Changing a nanobody against a MerR-type helix-turn-helix protein

A tryptophan on a helix near the end of the chain was the landmark of this site, with a glutamate one turn away and a patch of prolines and phenylalanines alongside. They belonged to the target, an HTH merR-type domain-containing protein from Rhodobacterales, and the binder was a nanobody of 118 residues. All structures and binding effects described here were computed, not measured.

Target sequence: MSKHPPITAERFDQTFMATEKLWGLEAIAAACGVSVQTVRRWHRQGLAPITKPDGKRFFAFRSEIINWLKGN

Starting binder: QVQLVESGGGLVQPGGSLRLSCVDSRSLSDVLLANWYRQAPGKERELVAALFRSGNTIYADSVKGRFTISRDNAKNTVYLQMRDLKPEDTAVYYCNLARRSLGVPPPWGQGTQVTVSS

A model of the two together, with the target as the first chain:
């Protein structure tokens, strides 16, 4: 029968955009449970698998950074 | 002193190919992120390619489809295969390996010059 999506497409799209690719400090910070300033420091110090592919936005793969947090 | 060494650069015509190598005396087993950066005269250093521990990769838009990052753990080597080279690819290329065991920013090597000229 029906499998219709939620009422608000924008909110639904943001939920789906919580994916393997994390673009921006806020997304990475939320995935790691830390402040954006902590993520910025991690990148500057070379401690976490975070990069800036376009020279502007921070980027991480969710699986890579979660594994890093687990000590892997 | 332990330090990584980039090699494989040179002078090549447009449309040509080069394979850059990044060799480290230490095992690659604890490398979290292997990066290639480049810096042209008067420009900022920019990321070219990154290879993550689990095999995920990401590339700058300007090199997508032309460059491939890879690694050979047995040789402690990270590669950048460059194809269809263009004059705008002219730069010094740097390898940079982020490791869990360092606890500090990884040091930069001397780099290897790539010059694409007719």
């Amino acid at each position: 029968m029906s499998k219709h999506p939620p009422i608000t497409a924008e909110r639904f799209d943001q939920t789906f955009m919580a994916t393997e690719k994390l673009w921006g400090l806020e997304a990475i910070a939320a995935a790691c449970g830390v402040s954006v300033q902590t993520v910025r420091r991690w990148h500057r110090q070379g401690l976490a698998p975070i990069t800036k592919p376009d020279g502007k936005r921070f980027f991480a793969f969710r699986s890579e950074i979660i594994n890093w947090l687990k000590g892997n | 002193q332990v330090q990584l060494v980039e090699s494989g650069g040179g002078l090549v015509q447009p449309g040509g190919s080069l394979r850059l190598s990044c060799v480290d005396s230490r095992s690659l087993s604890d490398v979290l992120l292997a990066n290639w950066y480049r810096q042209a005269p008067g420009k900022e250093r920019e990321l070219v390619a990154a290879l993550f521990r689990s095999g995920n990769t990401i590339y700058a838009d300007s090199v997508k489809g032309r460059f491939t990052i890879s690694r050979d753990n047995a040789k402690n080597t990270v590669y950048l295969q460059m194809r269809d080279l263009k004059p705008e690819d002219t730069a010094v290329y740097y390898c940079n390996l982020a490791r869990r065991s360092l606890g500090v920013p990884p040091p930069w090597g001397q780099g290897t010059q790539v010059t694409v000229s007719s």

At the start, Leu32 and Leu33 in the nanobody's first binding loop, CDR1, rested on target Trp68 and Pro49, respectively. In CDR2, Phe52 and Ile58 covered the proline and phenylalanine patch, while Ser54 and Asn56 hydrogen-bonded to target Glu64. In CDR3, Arg100 held the end of the target chain and Pro105 met target Gln45. The binder's framework contributed Leu47, against target Thr51 and Pro53. Each mutant was made from, and compared with, the best design so far, called the working design.

The first change, R53D, replaced a CDR2 arginine that only grazed target Glu64 and Asn72. The binder ended up with far worse predicted binding and could not be placed confidently on the target. The new carboxylate may have been repelled by Glu64, since charges can interact without close packing.

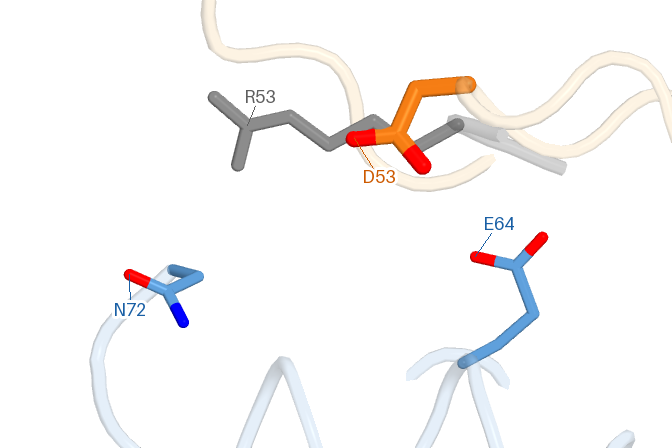
R53D overlaid on the earlier pose near target Glu64 and Asn72, with the old side chain gray, the new one orange and target residues blue. Only one of the repeated predictions is pictured each time, with dashes for its possible hydrogen bonds; a bond that most other predictions lack is treated as absent in the text.

A98E/R100L/V104L altered CDR3, where Ala98 and Val104 brushed target Gly46 and Gln45, and Arg100 hydrogen-bonded to the backbone of target Trp68 and Asn72. Bearing these substitutions, the binder was predicted to bind less strongly. It sat differently, with Glu98 forming a salt bridge to target Lys21, Leu100 against target Trp23 and Pro53, and Leu104 lacking a steady partner. The new contacts apparently did not make up for the old arrangement.

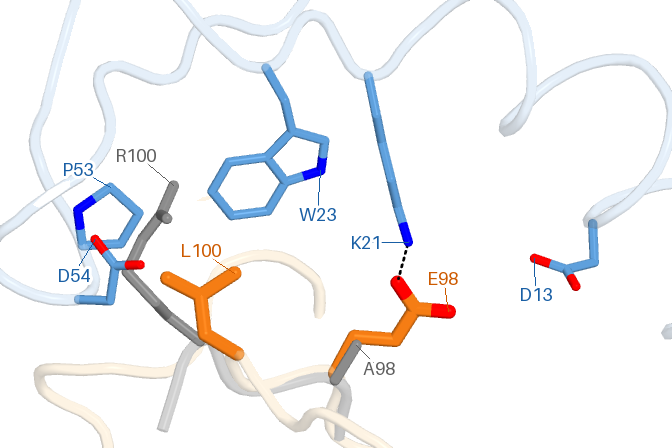
R100L and A98E near target Lys21, Trp23 and Pro53, with the old binder overlaid on the new pose.

S54R replaced the CDR2 serine that made two kinds of hydrogen bond to target Glu64, one involving backbone. Introducing it raised the predicted affinity, and this mutant became the working design. Arg54 kept the backbone bond and lay against target Glu64 and Asn67, although binder Phe52 lost contact with target Phe59. The longer side chain probably helped by covering more of the helix, and its positive charge may have suited the nearby glutamate.

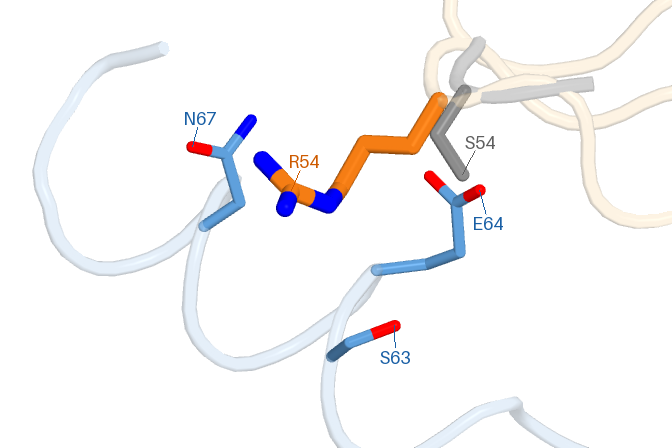
S54R beside target Ser63, Glu64 and Asn67.

R100W exchanged the CDR3 arginine that bonded to the backbone of target Trp68 and Asn72 and leaned on Gly71. The binder ended up binding far worse in the prediction, with no reliable placement. Arginine can donate hydrogen bonds to several backbone carbonyls at once, which a rigid indole presumably could not reproduce.

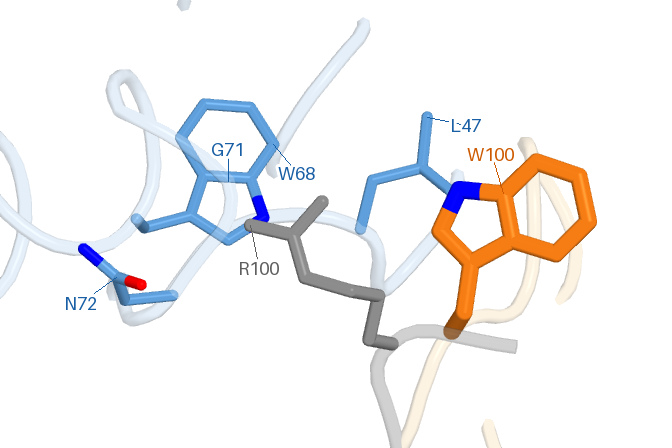
R100W overlaid on the earlier pose near target Trp68, Gly71 and Asn72.

F52L/R54F/I58L changed three CDR2 residues. Phe52 had touched target Pro49, Phe61 and Glu64; Arg54, target Glu64 and Asn67; and Ile58, target Trp23, Pro53 and Phe59. With these substitutions, the binder was predicted to bind far less strongly, and its position became uncertain. All three replacements were hydrophobic, suggesting that greasiness alone was insufficient, though no single change could be blamed.

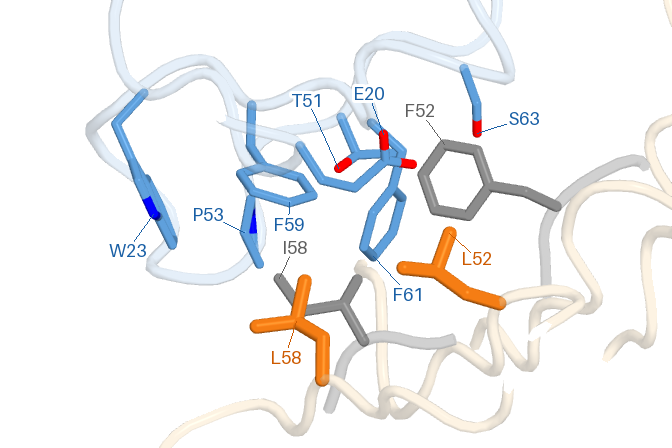
I58L and F52L near target Trp23, Pro53, Phe59 and Phe61.

F52V/G55Y/T57V replaced the same phenylalanine along with Gly55 and Thr57, which lightly touched target Glu64 and Phe61, respectively. Introducing these changes sharply lowered the computed affinity, and no convincing complex emerged. Valine may have been too small to stand in for the ring, or tyrosine too bulky for a glycine's place in the loop.

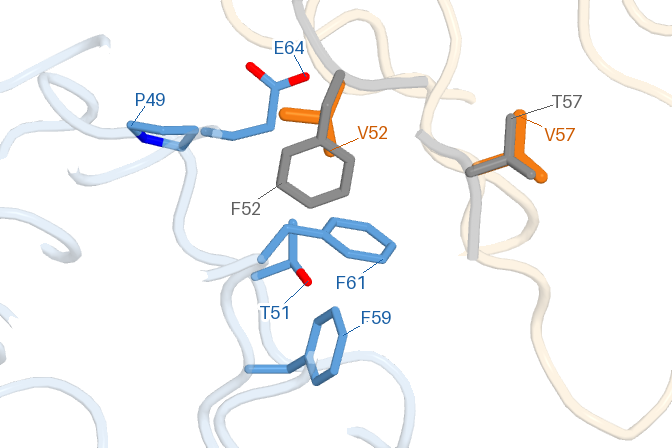
F52V and T57V near target Pro49, Phe61 and Glu64.

F52I changed only the ring lying against target Pro49, Phe61 and Glu64. The binder ended up with far worse predicted binding and no dependable pose. Losing this phenylalanine was therefore damaging by itself, probably because a branched aliphatic chain could not offer a flat face to the target's proline and aromatic rings.

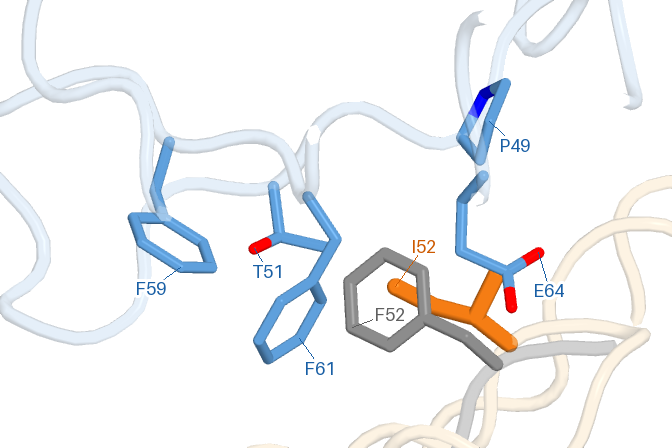
F52I among target Pro49, Phe59, Phe61 and Glu64.

L32V/L33M/R54K altered the CDR1 leucines on target Trp68 and Pro49, plus the arginine along target Glu64 and Asn67. Bearing these substitutions, the binder was predicted to bind more strongly, and all three were carried into the working design. Val32 still met Trp68, Met33 reached target Ile50 as well as Pro49, and Lys54 kept the arginine's contacts while adding target Ser63. Binder Arg100 also gained packing against target Asn72. The flexible methionine and lysine may have followed the surface more closely, but their contributions were not separated from the valine's.

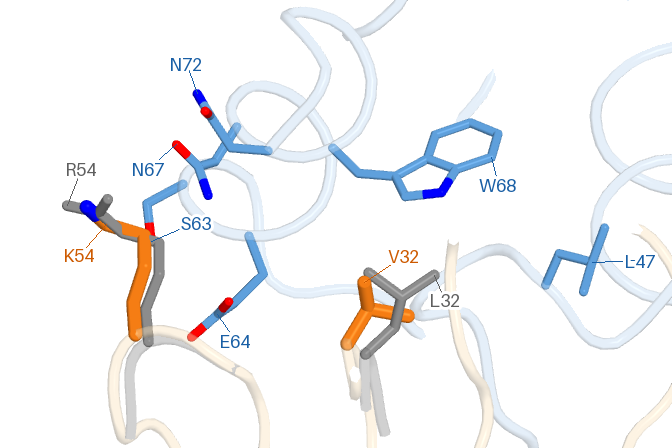
R54K and L32V near target Ser63, Glu64, Asn67 and Trp68.

M33D put an aspartate where the CDR1 methionine covered target Pro49 and Ile50. Introducing it greatly lowered the predicted affinity and left the binder without a trustworthy placement. Leucine and methionine had both been accommodated here, so the likely cost was stripping water from a charge against a nonpolar loop.

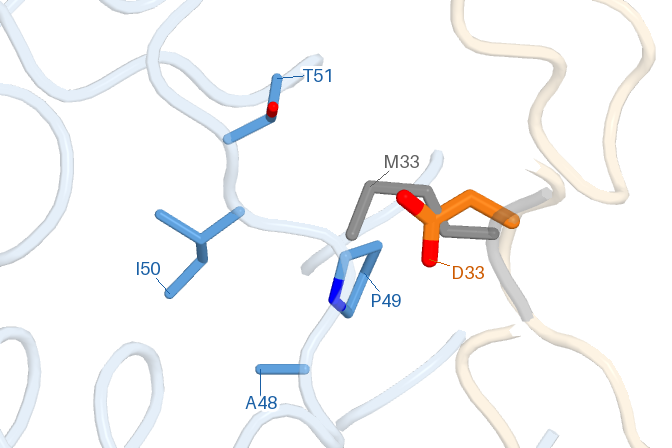
M33D overlaid on the earlier pose near target Pro49 and Ile50.

R53V/K54G/P106L spanned CDR2 and CDR3. Arg53 by now made a backbone hydrogen bond to target Glu64 and touched Asn72, Lys54 lay along the target helix, and Pro106 met target Gly46. The binder ended up binding far worse in the model, and its pose shifted. Val53 met target Ser63 and Glu64, Gly54 scarcely reached target Asn67, and Leu106 had no stable contact. Binder Leu47 lost target Pro53, and Arg100 lost its bond to target Trp68, suggesting that the cost spread beyond the changed residues.

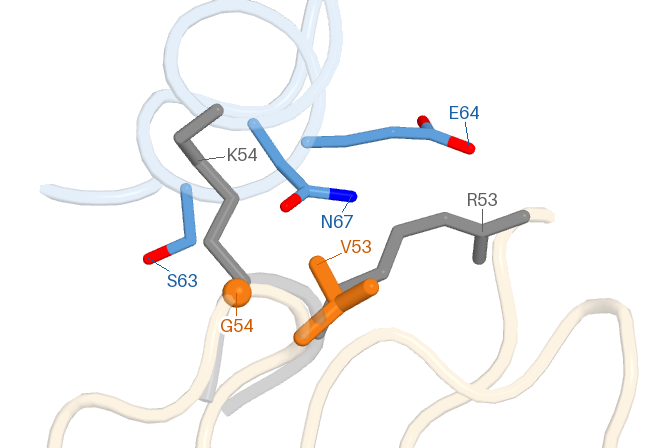
R53V and K54G near target Ser63, Glu64 and Asn67, with the old binder overlaid on the new pose.

F52I/R53T/R100H replaced the ring on target Pro49 and Phe61 and both arginines that reached target Asn72. With these substitutions, the binder was expected to bind far less strongly, and no clear pose was found. F52I alone had done as much to an earlier working design, so this said little about the other two changes.

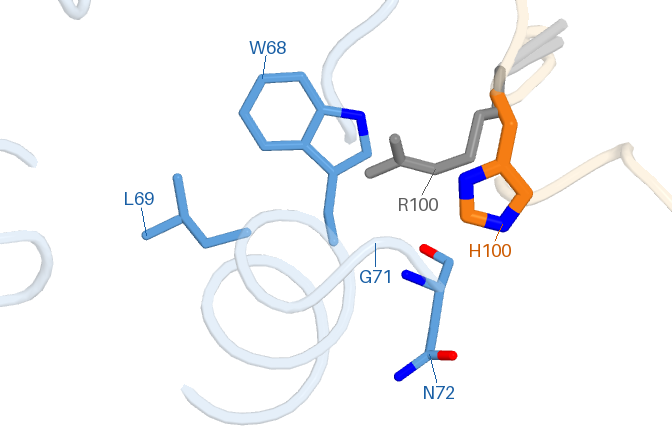
R100H overlaid on the earlier pose near target Trp68, Gly71 and Asn72.

R53H/I58A/G103W changed Arg53 beside target Glu64 and Asn72, Ile58 on target Pro53, Phe59 and Phe61, and CDR3 Gly103, which skimmed target Leu47. Introducing them lowered the predicted affinity by a wide margin. His53 kept the backbone bond but lost Asn72, Ala58 hardly reached the phenylalanines, and Trp103 only brushed target Gln45 and Leu47. Uncovering the hydrophobic patch was a plausible cause, though it was not isolated.

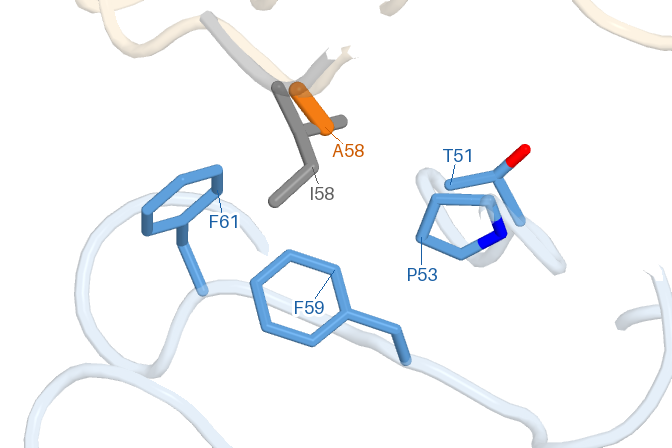
I58A near target Thr51, Pro53, Phe59 and Phe61.

N56S/I58D/R100L replaced Asn56, which touched target Phe61 and hydrogen-bonded to Glu64, together with Ile58 on the hydrophobic patch and Arg100 at the target's tail. The binder ended up with far worse computed binding and an unresolved position. A charge facing nonpolar rings and a leucine facing backbone carbonyls were both likely mismatches.

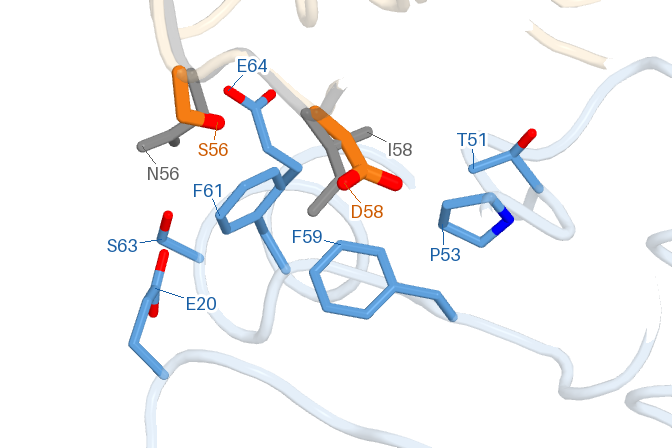
I58D and N56S overlaid on the earlier pose near target Pro53, Phe59, Phe61 and Glu64.

F52K put lysine in place of the ring contacting target Pro49, Phe61 and Glu64. Bearing this substitution, the binder was predicted to bind far less strongly and had no credible pose. Any attraction to Glu64 apparently could not repay the lost aromatic packing.

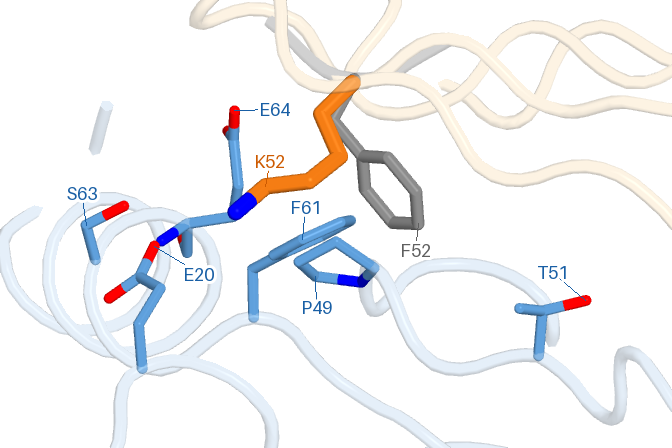
F52K overlaid on the earlier pose near target Pro49, Phe61 and Glu64.

N56R lengthened the CDR2 residue that rested on target Phe61 and bonded to Glu64. Introducing it greatly lowered the modelled affinity. Arg56 still touched both and formed a salt bridge with target Glu20, but the Glu64 hydrogen bond was gone. That compact bond may have been worth more than an ion pair at the end of a flexible side chain.

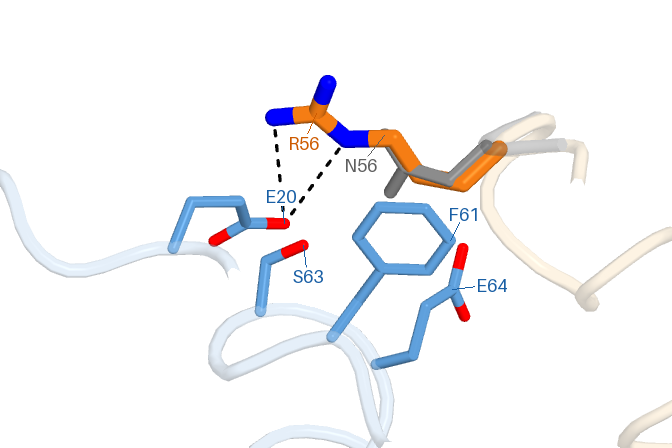
N56R near target Glu20, Phe61 and Glu64.

M33L/R53V/K54S changed Met33 on target Pro49 and Ile50 and the two basic residues with backbone bonds to target Glu64. The binder ended up with far worse predicted binding. Leu33 lost Ile50, Val53 only grazed Glu64, and Ser54 hydrogen-bonded to Glu64 without packing along the helix, although binder Val32 gained target Pro49. Two changes restored starting residues, so the loss probably combined surrendered gains with the removal of Arg53.

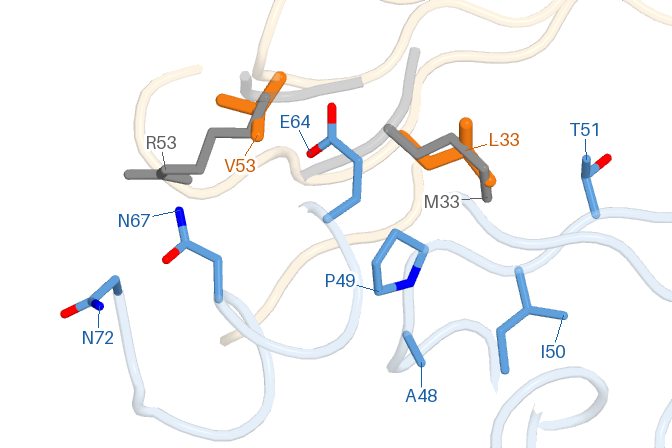
M33L and R53V near target Pro49, Ile50, Glu64 and Asn72.

K54G/N56R/R99Y replaced Lys54 on target Ser63, Glu64 and Asn67, Asn56 on target Phe61 and Glu64, and CDR3 Arg99, which hardly met target Leu47. With these substitutions, the binder was predicted to bind far less strongly. Gly54 kept only the backbone bond, Arg56 again paired with target Glu20, and Tyr99 stayed peripheral. Binder Arg53 also lost its bond to Glu64, and Arg100 its packing against target Asn72. N56R, already costly alone, could have accounted for the result.

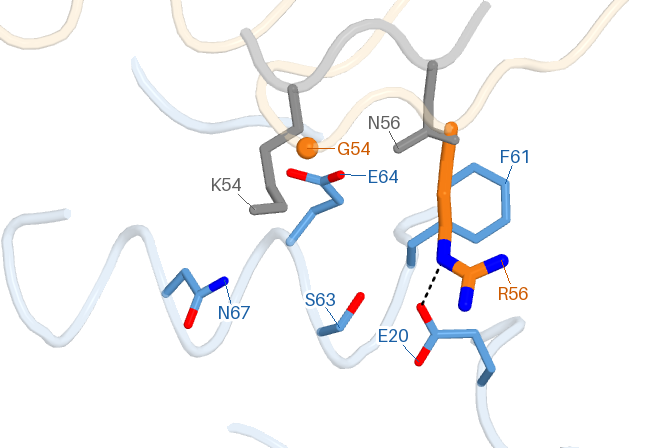
N56R and K54G near target Glu20, Phe61, Glu64 and Asn67.

N56S shortened the asparagine that touched target Phe61 and hydrogen-bonded to Glu64. Introducing it lowered the predicted affinity. Ser56 touched both residues, but its bond to Glu64 now involved backbone, and binder Arg100 lost its bond to target Asn72, a distant effect the contacts did not explain. Serine cost less than arginine had, suggesting that a small polar residue came closer to the asparagine's fit.

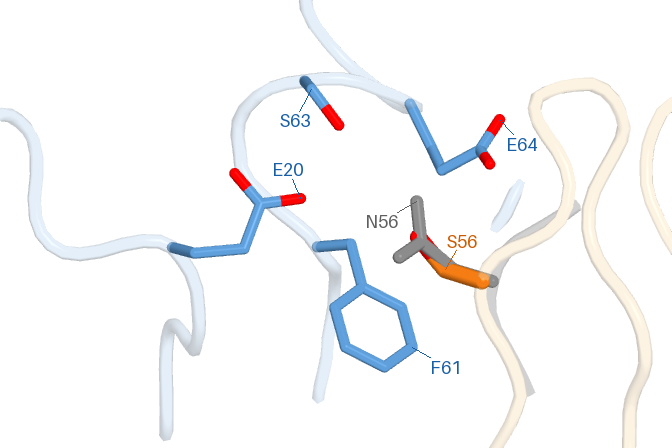
N56S near target Phe61, Ser63 and Glu64.

V32D placed an aspartate where the CDR1 valine lay against target Trp68. The binder ended up binding far worse in the prediction and could not be positioned with confidence. Both leucine and valine had fitted here, so the tryptophan probably needed a nonpolar neighbour.

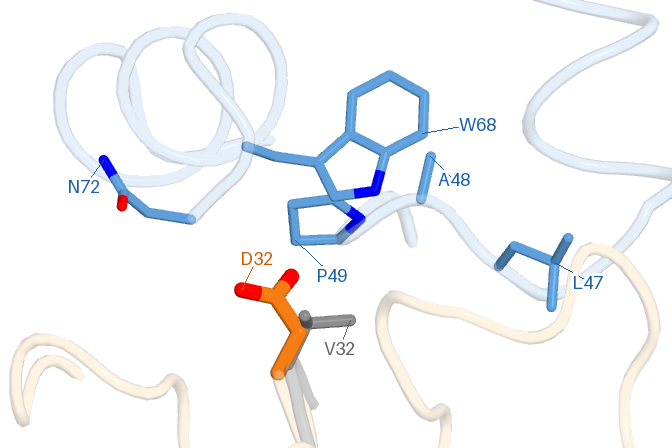
V32D overlaid on the earlier pose near target Pro49 and Trp68.

The best design overall was the L32V/L33M/R54K mutant, which differed from the start by L32V/L33M/S54K. It was predicted to bind far better than the starting nanobody, and its interface was modelled with confidence.

Final binder: QVQLVESGGGLVQPGGSLRLSCVDSRSLSDVVMANWYRQAPGKERELVAALFRKGNTIYADSVKGRFTISRDNAKNTVYLQMRDLKPEDTAVYYCNLARRSLGVPPPWGQGTQVTVSS

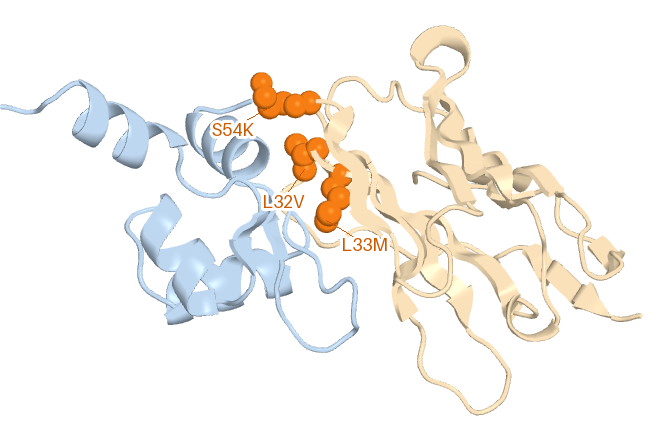
The whole final complex, with the target pale blue, the binder pale orange and side chains that differ from the start as orange spheres.

The predictions favored a binder that covered the target's nonpolar surface with well-matched shapes. That meant phenylalanine at binder position 52 against target Pro49 and Phe61, and nonpolar residues at 32 and 33 against target Trp68, Pro49 and Ile50. Isoleucine at 58 appeared to suit target Pro53, Phe59 and Phe61, although it was never changed alone. Binder Leu47 and Pro105 also made contact but went untested.

Around target Glu64, the predictions favored arginine at binder position 53, a long, positively charged residue at 54 and a hydrogen-bonding asparagine at 56, with arginine at 100 holding the backbone of target Trp68 and Asn72. They disfavored aspartate at 32, 33 or 53, aliphatic or charged replacements for Phe52, and giving up the hydrogen bonds of Asn56 or Arg100 for extra bulk or a new salt bridge.